# Variants of a minibinder against an AsnC family transcriptional regulator

The target is an AsnC family transcriptional regulator from Gammaproteobacteria, possibly a single domain of it.

Target sequence: MSLTAFVMIKTQNHSHDWYKHFVSQVNSMPEVMTFFRTTGEYDYLLQVVVSDMKGYDSFYKKLVSSVSGLSDVTSSFSMEEIKYTTQLPLPS

Starting binder sequence: GKVTKKDVIKAVKSGKYSADELLDAVALFLDNLLEESGSGEMEFLYLKNRMQVLKFAAKVIKFDKKSDDEKEKRKLRKEYREFILDILKQFNN

The predicted pose of the binder on its target:
């Protein structure tokens, strides 16, 4: 059984060196299935898959300890996967 | 056995346990309550509170590791423990 979380990240540091370090650290984390830079209130979105809540605790602690400058790390858990597809939509 | 509300309160008030150990205790208590509950509303409440404790615990752990300000470390640990006690008040068990 697995648990999926969507982790929204807001950073105080917008330097290129910070970006390189952050991307390097997150890309090294096997729990991270997808990794997006986003517009809006948050700067990044991760899709994280772990085996259970204790696994998520370990991931969260690893994430916040690995990089500096994170002003907000907010997690929402997938309670139900209503739709999943990799099929591209047809043009309208 | 199962971790009870009284067990967690005792652990918090003892002053003996790290932020990480208290997180684990709270998590076990809440997970047991969720397992016993048949309500989707209670599931949401349990998960929300569990994540808030994790977030606070992670802040304490990071601050303890990086800061030289022992007074602020003690203050933050106290705030974390008080936060846990407030969380537990929301549950009748």
């Amino acid at each position: 059984m697995s648990l999926t979380a969507f982790v929204m990240i807001k950073t105080q540091n917008h330097s290129h060196d910070w970006y390189k370090h952050f991307v390097s650290q997150v890309n090294s984390m096997p729990e991270v299935m997808t990794f997006f830079r986003t517009t809006g209130e948050y700067d990044y979105l991760l899709q994280v898959v772990v085996s259970d809540m204790k696994g998520y605790d370990s991931f969260y602690k690893k994430l916040v300890s690995s990089v500096s400058g994170l002003s907000d790390v907010t997690s929402s858990f997938s309670m139900e996967e209503i739709k999943y597809t990799t099929q591209l939509p047809l043009p309208s | 056995g199962k971790v009870t509300k009284k067990d967690v309160i005792k652990a918090v008030k003892s002053g003996k346990y790290s932020a990480d150990e208290l997180l684990d205790a709270v998590a076990l208590f809440l997970d047991n309550l969720l397992e016993e509950s048949g309500s989707g509303e209670m599931e949401f409440l349990y998960l929300k509170n569990r994540m808030q404790v994790l977030k606070f615990a992670a802040k304490v752990i990071k601050f303890d590791k990086k800061s030289d300000d022992e007074k602020e470390k003690r203050k933050l640990r106290k705030e974390y423990r008080e936060f846990i006690l407030d969380i537990l008040k929301q549950f009748n068990n």

All structures and effects described here come from computation, and none was measured by experiment.

Trial 1. Assuming the binder acquires D20S+L23V, the complex is predicted to be far less stable. In the starting design, which is the first template, D20 on helix 2 forms a salt bridge with target K61, while L23 only grazes target D57 and K61. The variant cannot be placed reliably on the target. Serine lacks the charge for that bridge, a plausible cost, though valine may contribute too.

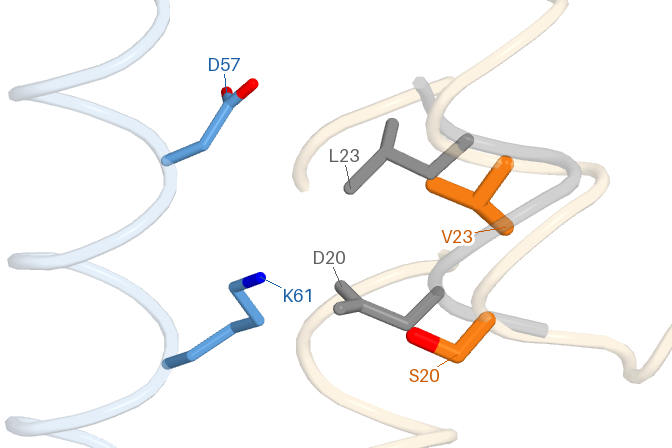
D20S+L23V overlaid on the template's pose near target D57 and K61, with old side chains in gray, new ones in orange and target residues in blue. Each close-up shows one of several predicted models, with close polar atoms joined by dashes; the text follows the consensus of the predictions, so the two can differ.

Trial 2. Adding L23Y+L54V to the binder is expected to make binding weaker. Binder L54, on helix 3, rests against target Y56, D57 and Y60, whereas binder L23 is peripheral. No dependable pose emerges, so the new contacts are unknown. Valine may be too short to fill leucine's space, or tyrosine too bulky for the rim.

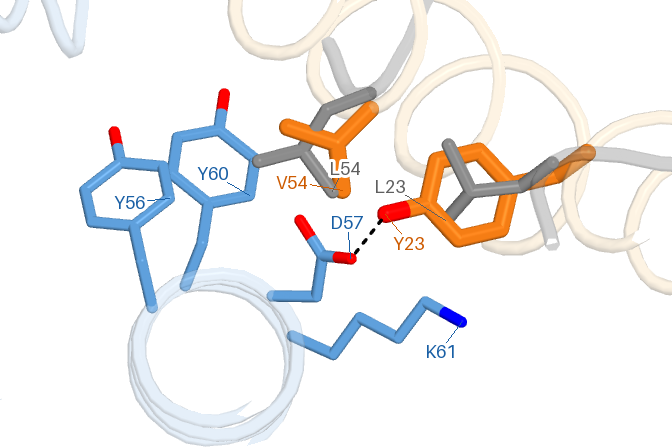
L23Y+L54V with target Y56, D57, Y60 and K61.

Trial 3. M51Q+L54K is computed to be strongly unfavorable against the target. In the template, M51 lies against target M53, Y56 and F77, one helical turn from binder L54. Both changes put polar groups on a largely hydrophobic surface, where shedding their water is probably costly. The variant's placement is uncertain, and the starting design remains the template.

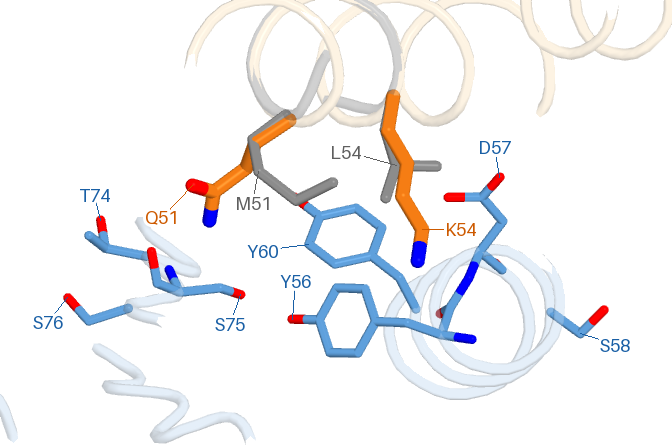
M51Q+L54K overlaid on the template's pose, with target residues including Y56, D57, Y60 and S75.

Trial 4. In the model, E43P+M51L appears to boost binding. Binder L51 keeps the contacts with target Y56 and F77 and trades target M53 for S75. Earlier in helix 3, E43 leaned on target M79, which P43 hardly reaches. Leucine may suit the aromatic surface as a less flexible hydrophobic residue, but its effect cannot be separated from proline's. Both changes enter the template.

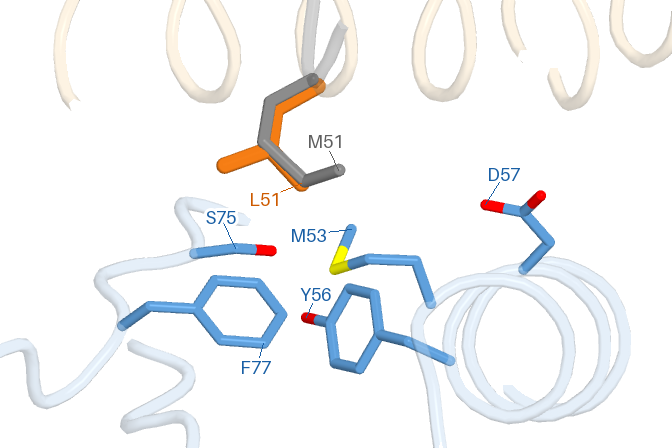
M51L with target M53, Y56, D57, S75 and F77.

Trial 5. For P43T+R50E, predicted binding to the target is much lower. Binder P43 only brushes target M79, but binder R50 lies along target M53 and forms a salt bridge with target D57. The variant has no well-defined pose. Glutamate would turn that attraction into repulsion, which makes R50E the likelier cause.

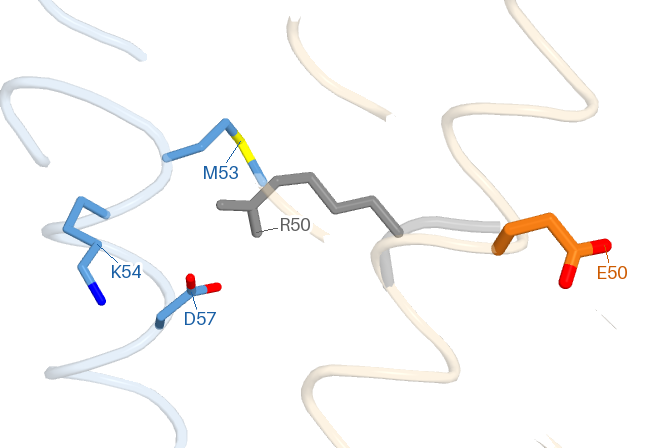
R50E overlaid on the template's pose near target M53, K54 and D57.

Trial 6. The L54V+K66N variant's affinity is estimated to be lower than the template's. Binder V54 still meets target D57 and Y60 but no longer reaches Y56. Binder K66 donated a hydrogen bond to the backbone of target S65, while N66 makes no lasting contact. Either loss could explain the decline, which occurs even though binder D24 no longer sits near the like-charged target D57.

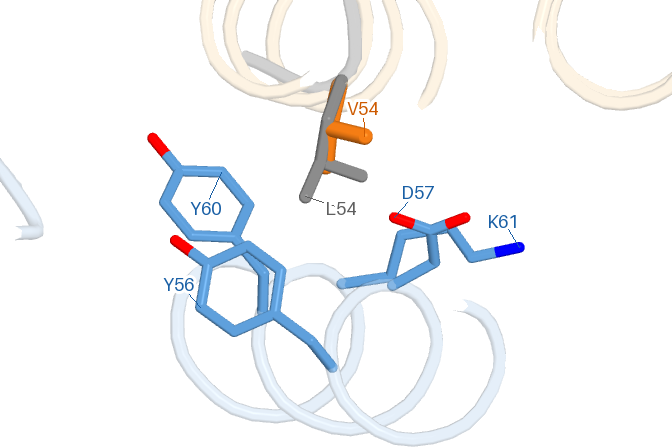
L54V with target Y56, D57, Y60 and K61.

Trial 7. If the binder acquires S39D+L54V, the modelled complex is far less stable. Binder S39 sits in a loop without a persistent target contact, and the variant cannot be positioned with confidence. All three variants carrying V54 fall behind, suggesting that leucine's reach matters. The contacts do not explain why this pair fares so poorly.

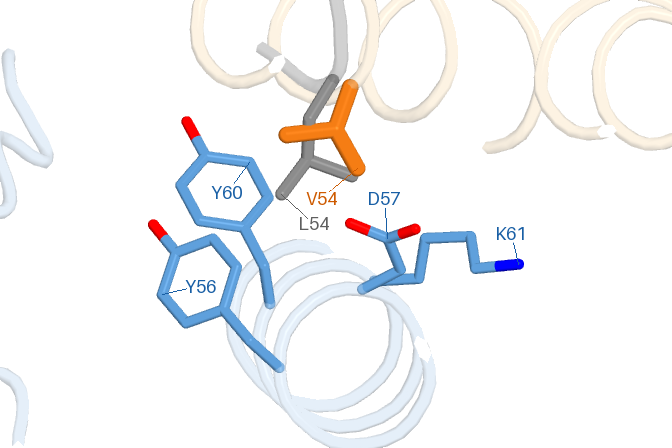
L54V beside target Y56, D57, Y60 and K61.

Trial 8. Adding L23E+D24R should, by prediction, make binding weaker. Binder L23 rests on target D57 in this template, and E23 gains a salt bridge with target K61 at the price of a negative charge beside D57. Binder R24 makes no steady contact, giving up both D24's salt bridge with target K54 and its unfavorable proximity to target D57. The costs seem to outweigh the gains, which include new packing of binder L47 on target L3 and binder L54 on target K61.

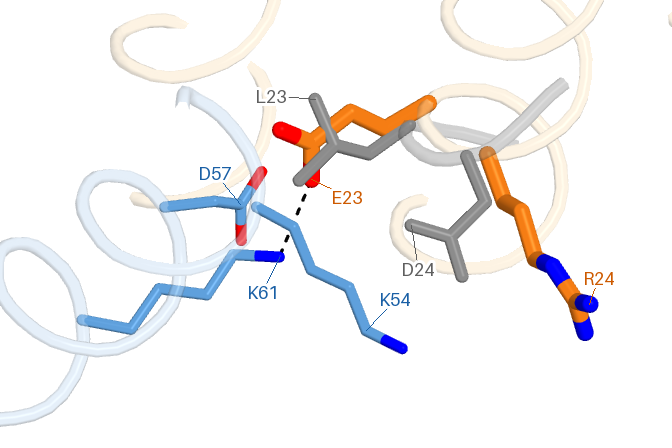
L23E+D24R with target K54, D57 and K61.

Trial 9. L28D+K62I is predicted to be favorable against the target. On helix 2, binder L28 had no regular partner, while D28 forms a salt bridge with target K54. On helix 3, I62 keeps K62's packing on target V64 but loses the hydrogen bonds to the backbone of target V64 and V67. Elsewhere, binder L23 now meets target K61, binder D24 is no longer close to target D57, and binder F44 leaves target M79. The new charge pair and the more hydrophobic partner for V64 could each help. Both changes are carried forward.

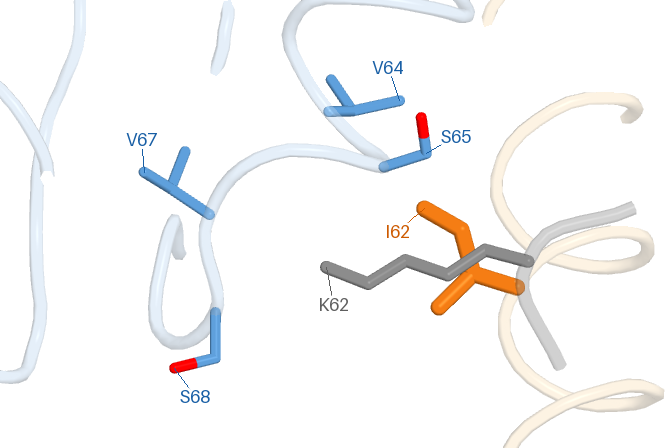
K62I with target V64, S65, V67 and S68.

Trial 10. By the computed estimate, A27L+L54K appears to compromise binding severely. Binder A27 lightly touches target K54 and D57, so leucine might crowd them, though there is no reliable pose to check. As in trial 3, lysine replaces the leucine lying against target Y56 and Y60. The chance of pairing with target D57 does not seem to compensate for placing a charge there.

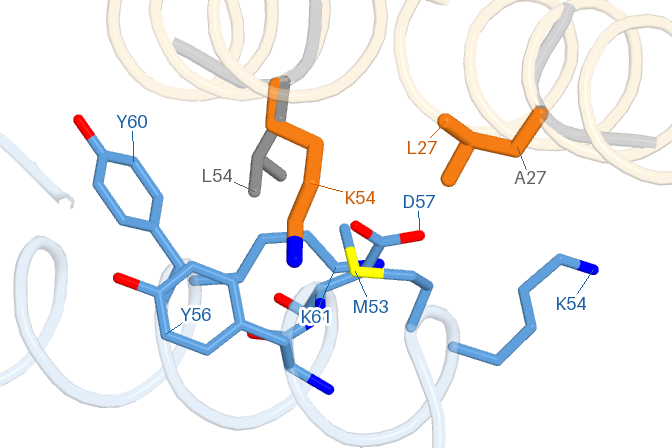
A27L+L54K overlaid on the template's pose, with target residues including K54, Y56, D57 and Y60.

Trial 11. For D24Q+L54Y, modelled binding is far lower. Binder D24 now has only marginal contact with target K54, whereas binder L54 still sits against target Y56, D57 and Y60. The variant finds no convincing placement. Tyrosine may be too large, which would fit a site that prefers leucine's shape to shorter, charged or bulkier alternatives.

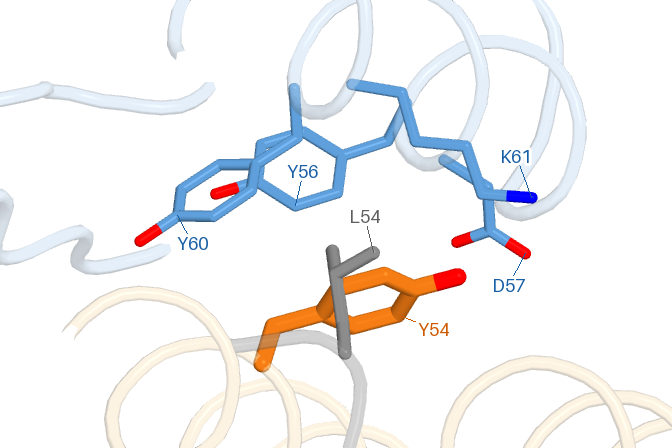
L54Y with target Y56, D57, Y60 and K61.

Trial 12. The R50I+I61S variant's affinity is estimated to be far below the template's. Isoleucine might preserve some of R50's packing on target M53, but it cannot form the salt bridge with target D57. Binder I61 only skims target K61, although serine could also weaken helix 3. The pose is unresolved, but together with trial 5 the result suggests a need for positive charge at binder position 50.

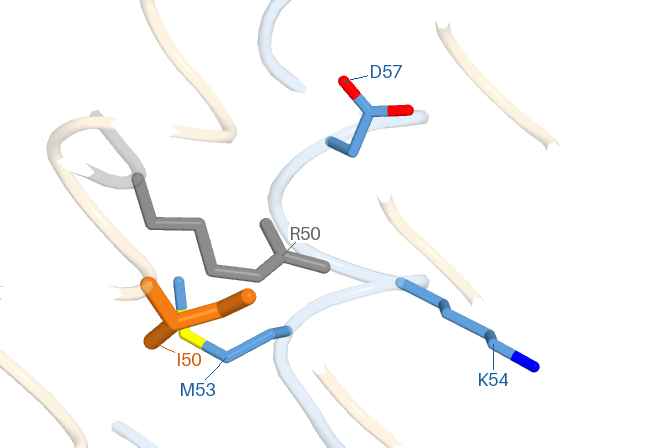
R50I with target M53, K54 and D57.

Trial 13. Assuming the binder takes on A58V+I62K, the complex is expected to be much less stable. Binder A58 sits against target Y60, and binder I62 against target V64; the variant's own contacts cannot be assigned. Earlier templates accommodated K62, so suspicion falls on the branched valine crowding Y60. Losing isoleucine may add to the cost.

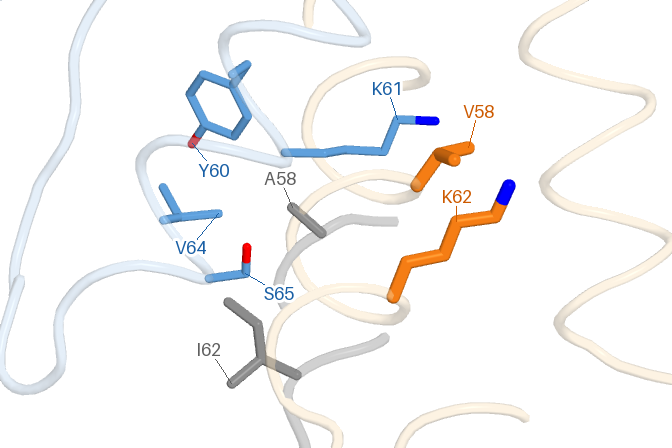
A58V+I62K overlaid on the template's pose near target Y60, K61, V64 and S65.

Trial 14. Adding K55R+A58M is predicted to make binding much weaker. Binder K55 forms a salt bridge with target D72, and arginine keeps the required charge. Methionine is the more drastic change, putting a long side chain where a methyl group meets target Y60. Crowding is again plausible, but without a trustworthy pose arginine cannot be ruled out.

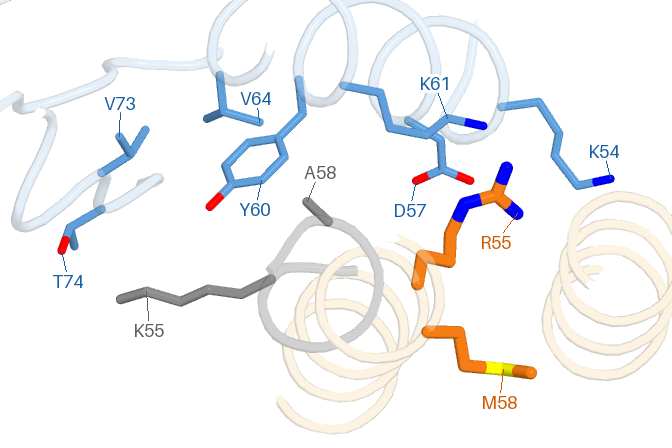
K55R+A58M overlaid on the template's pose, with target residues including Y60, K61, V64 and V73.

Trial 15. L47H+A58I is computed to be highly unfavorable against the target. Binder L47 contacts target M53 and F77, while the more polar H47 contacts F77 and M79. Binder I58 touches target K61 as well as Y60, and binder L23 loses its hold on K61. Uncovering M53 or wedging a larger residue against Y60 could each be responsible, so an added contact need not mean a better fit.

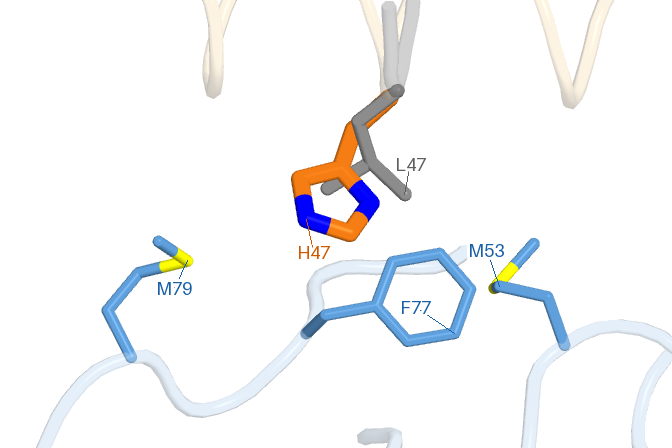
L47H with target M53, F77 and M79.

Trial 16. In the model, F44K+L47Y appears to boost binding. Binder Y47 lies against target M53 and F77 as leucine did, and its ring may cover them more fully. Neither F44 nor K44 holds a steady target contact, so lysine may simply suit an exposed position. Binder A27 now packs against target K54, and binder K55 exchanges its salt bridge with target D72 for a hydrogen bond to the backbone of target V73. Neither change is tested alone, and both are kept.

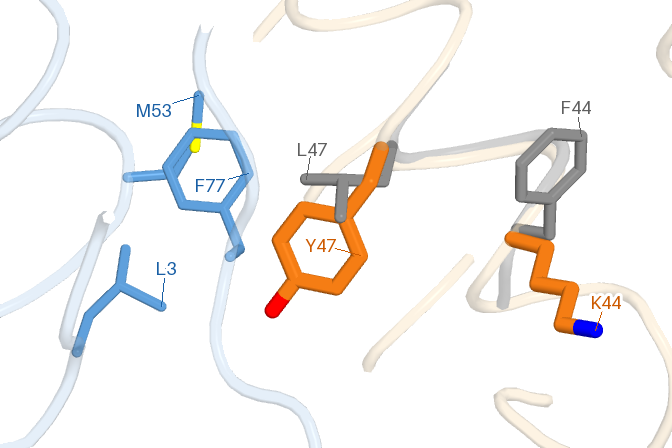
F44K+L47Y with target L3, M53 and F77.

The best design is the trial 16 variant, which carries L28D+E43P+F44K+L47Y+M51L+K62I. It is predicted to bind far better than the starting design, and its interface is modelled with confidence.

Final binder sequence: GKVTKKDVIKAVKSGKYSADELLDAVADFLDNLLEESGSGEMPKLYYKNRLQVLKFAAKVIIFDKKSDDEKEKRKLRKEYREFILDILKQFNN

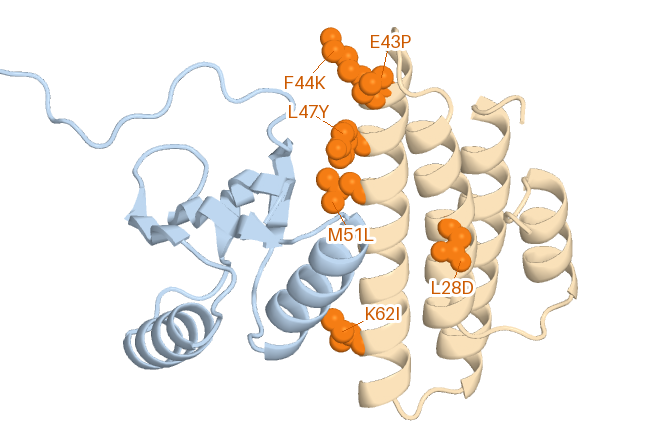
The whole final complex, with the target in pale blue, the binder in pale orange and side chains that differ from the start as orange spheres.

Against this target, the predictions favor a closely fitted hydrophobic face on binder helix 3. It has tyrosine at 47 against target M53 and F77, leucine at 51 against target S75 and F77, leucine at 54 against target Y56, D57 and Y60, a small alanine at 58 against target Y60, and isoleucine at 62 against target V64 and S65. Complementary charges flank this face: binder R50 pairs with target D57, and binder D20 and D28 pair with target K61 and K54, respectively. Binder K55 lies on target Y60 and reaches the backbone of target V73.

Because the changes come in pairs, preferences at single positions are inferences. With that caveat, the predictions favor avoiding shorter, charged or aromatic replacements for binder L54, anything larger than alanine at 58, glutamine at 51, histidine at 47, and loss of the charges at 20 and 50.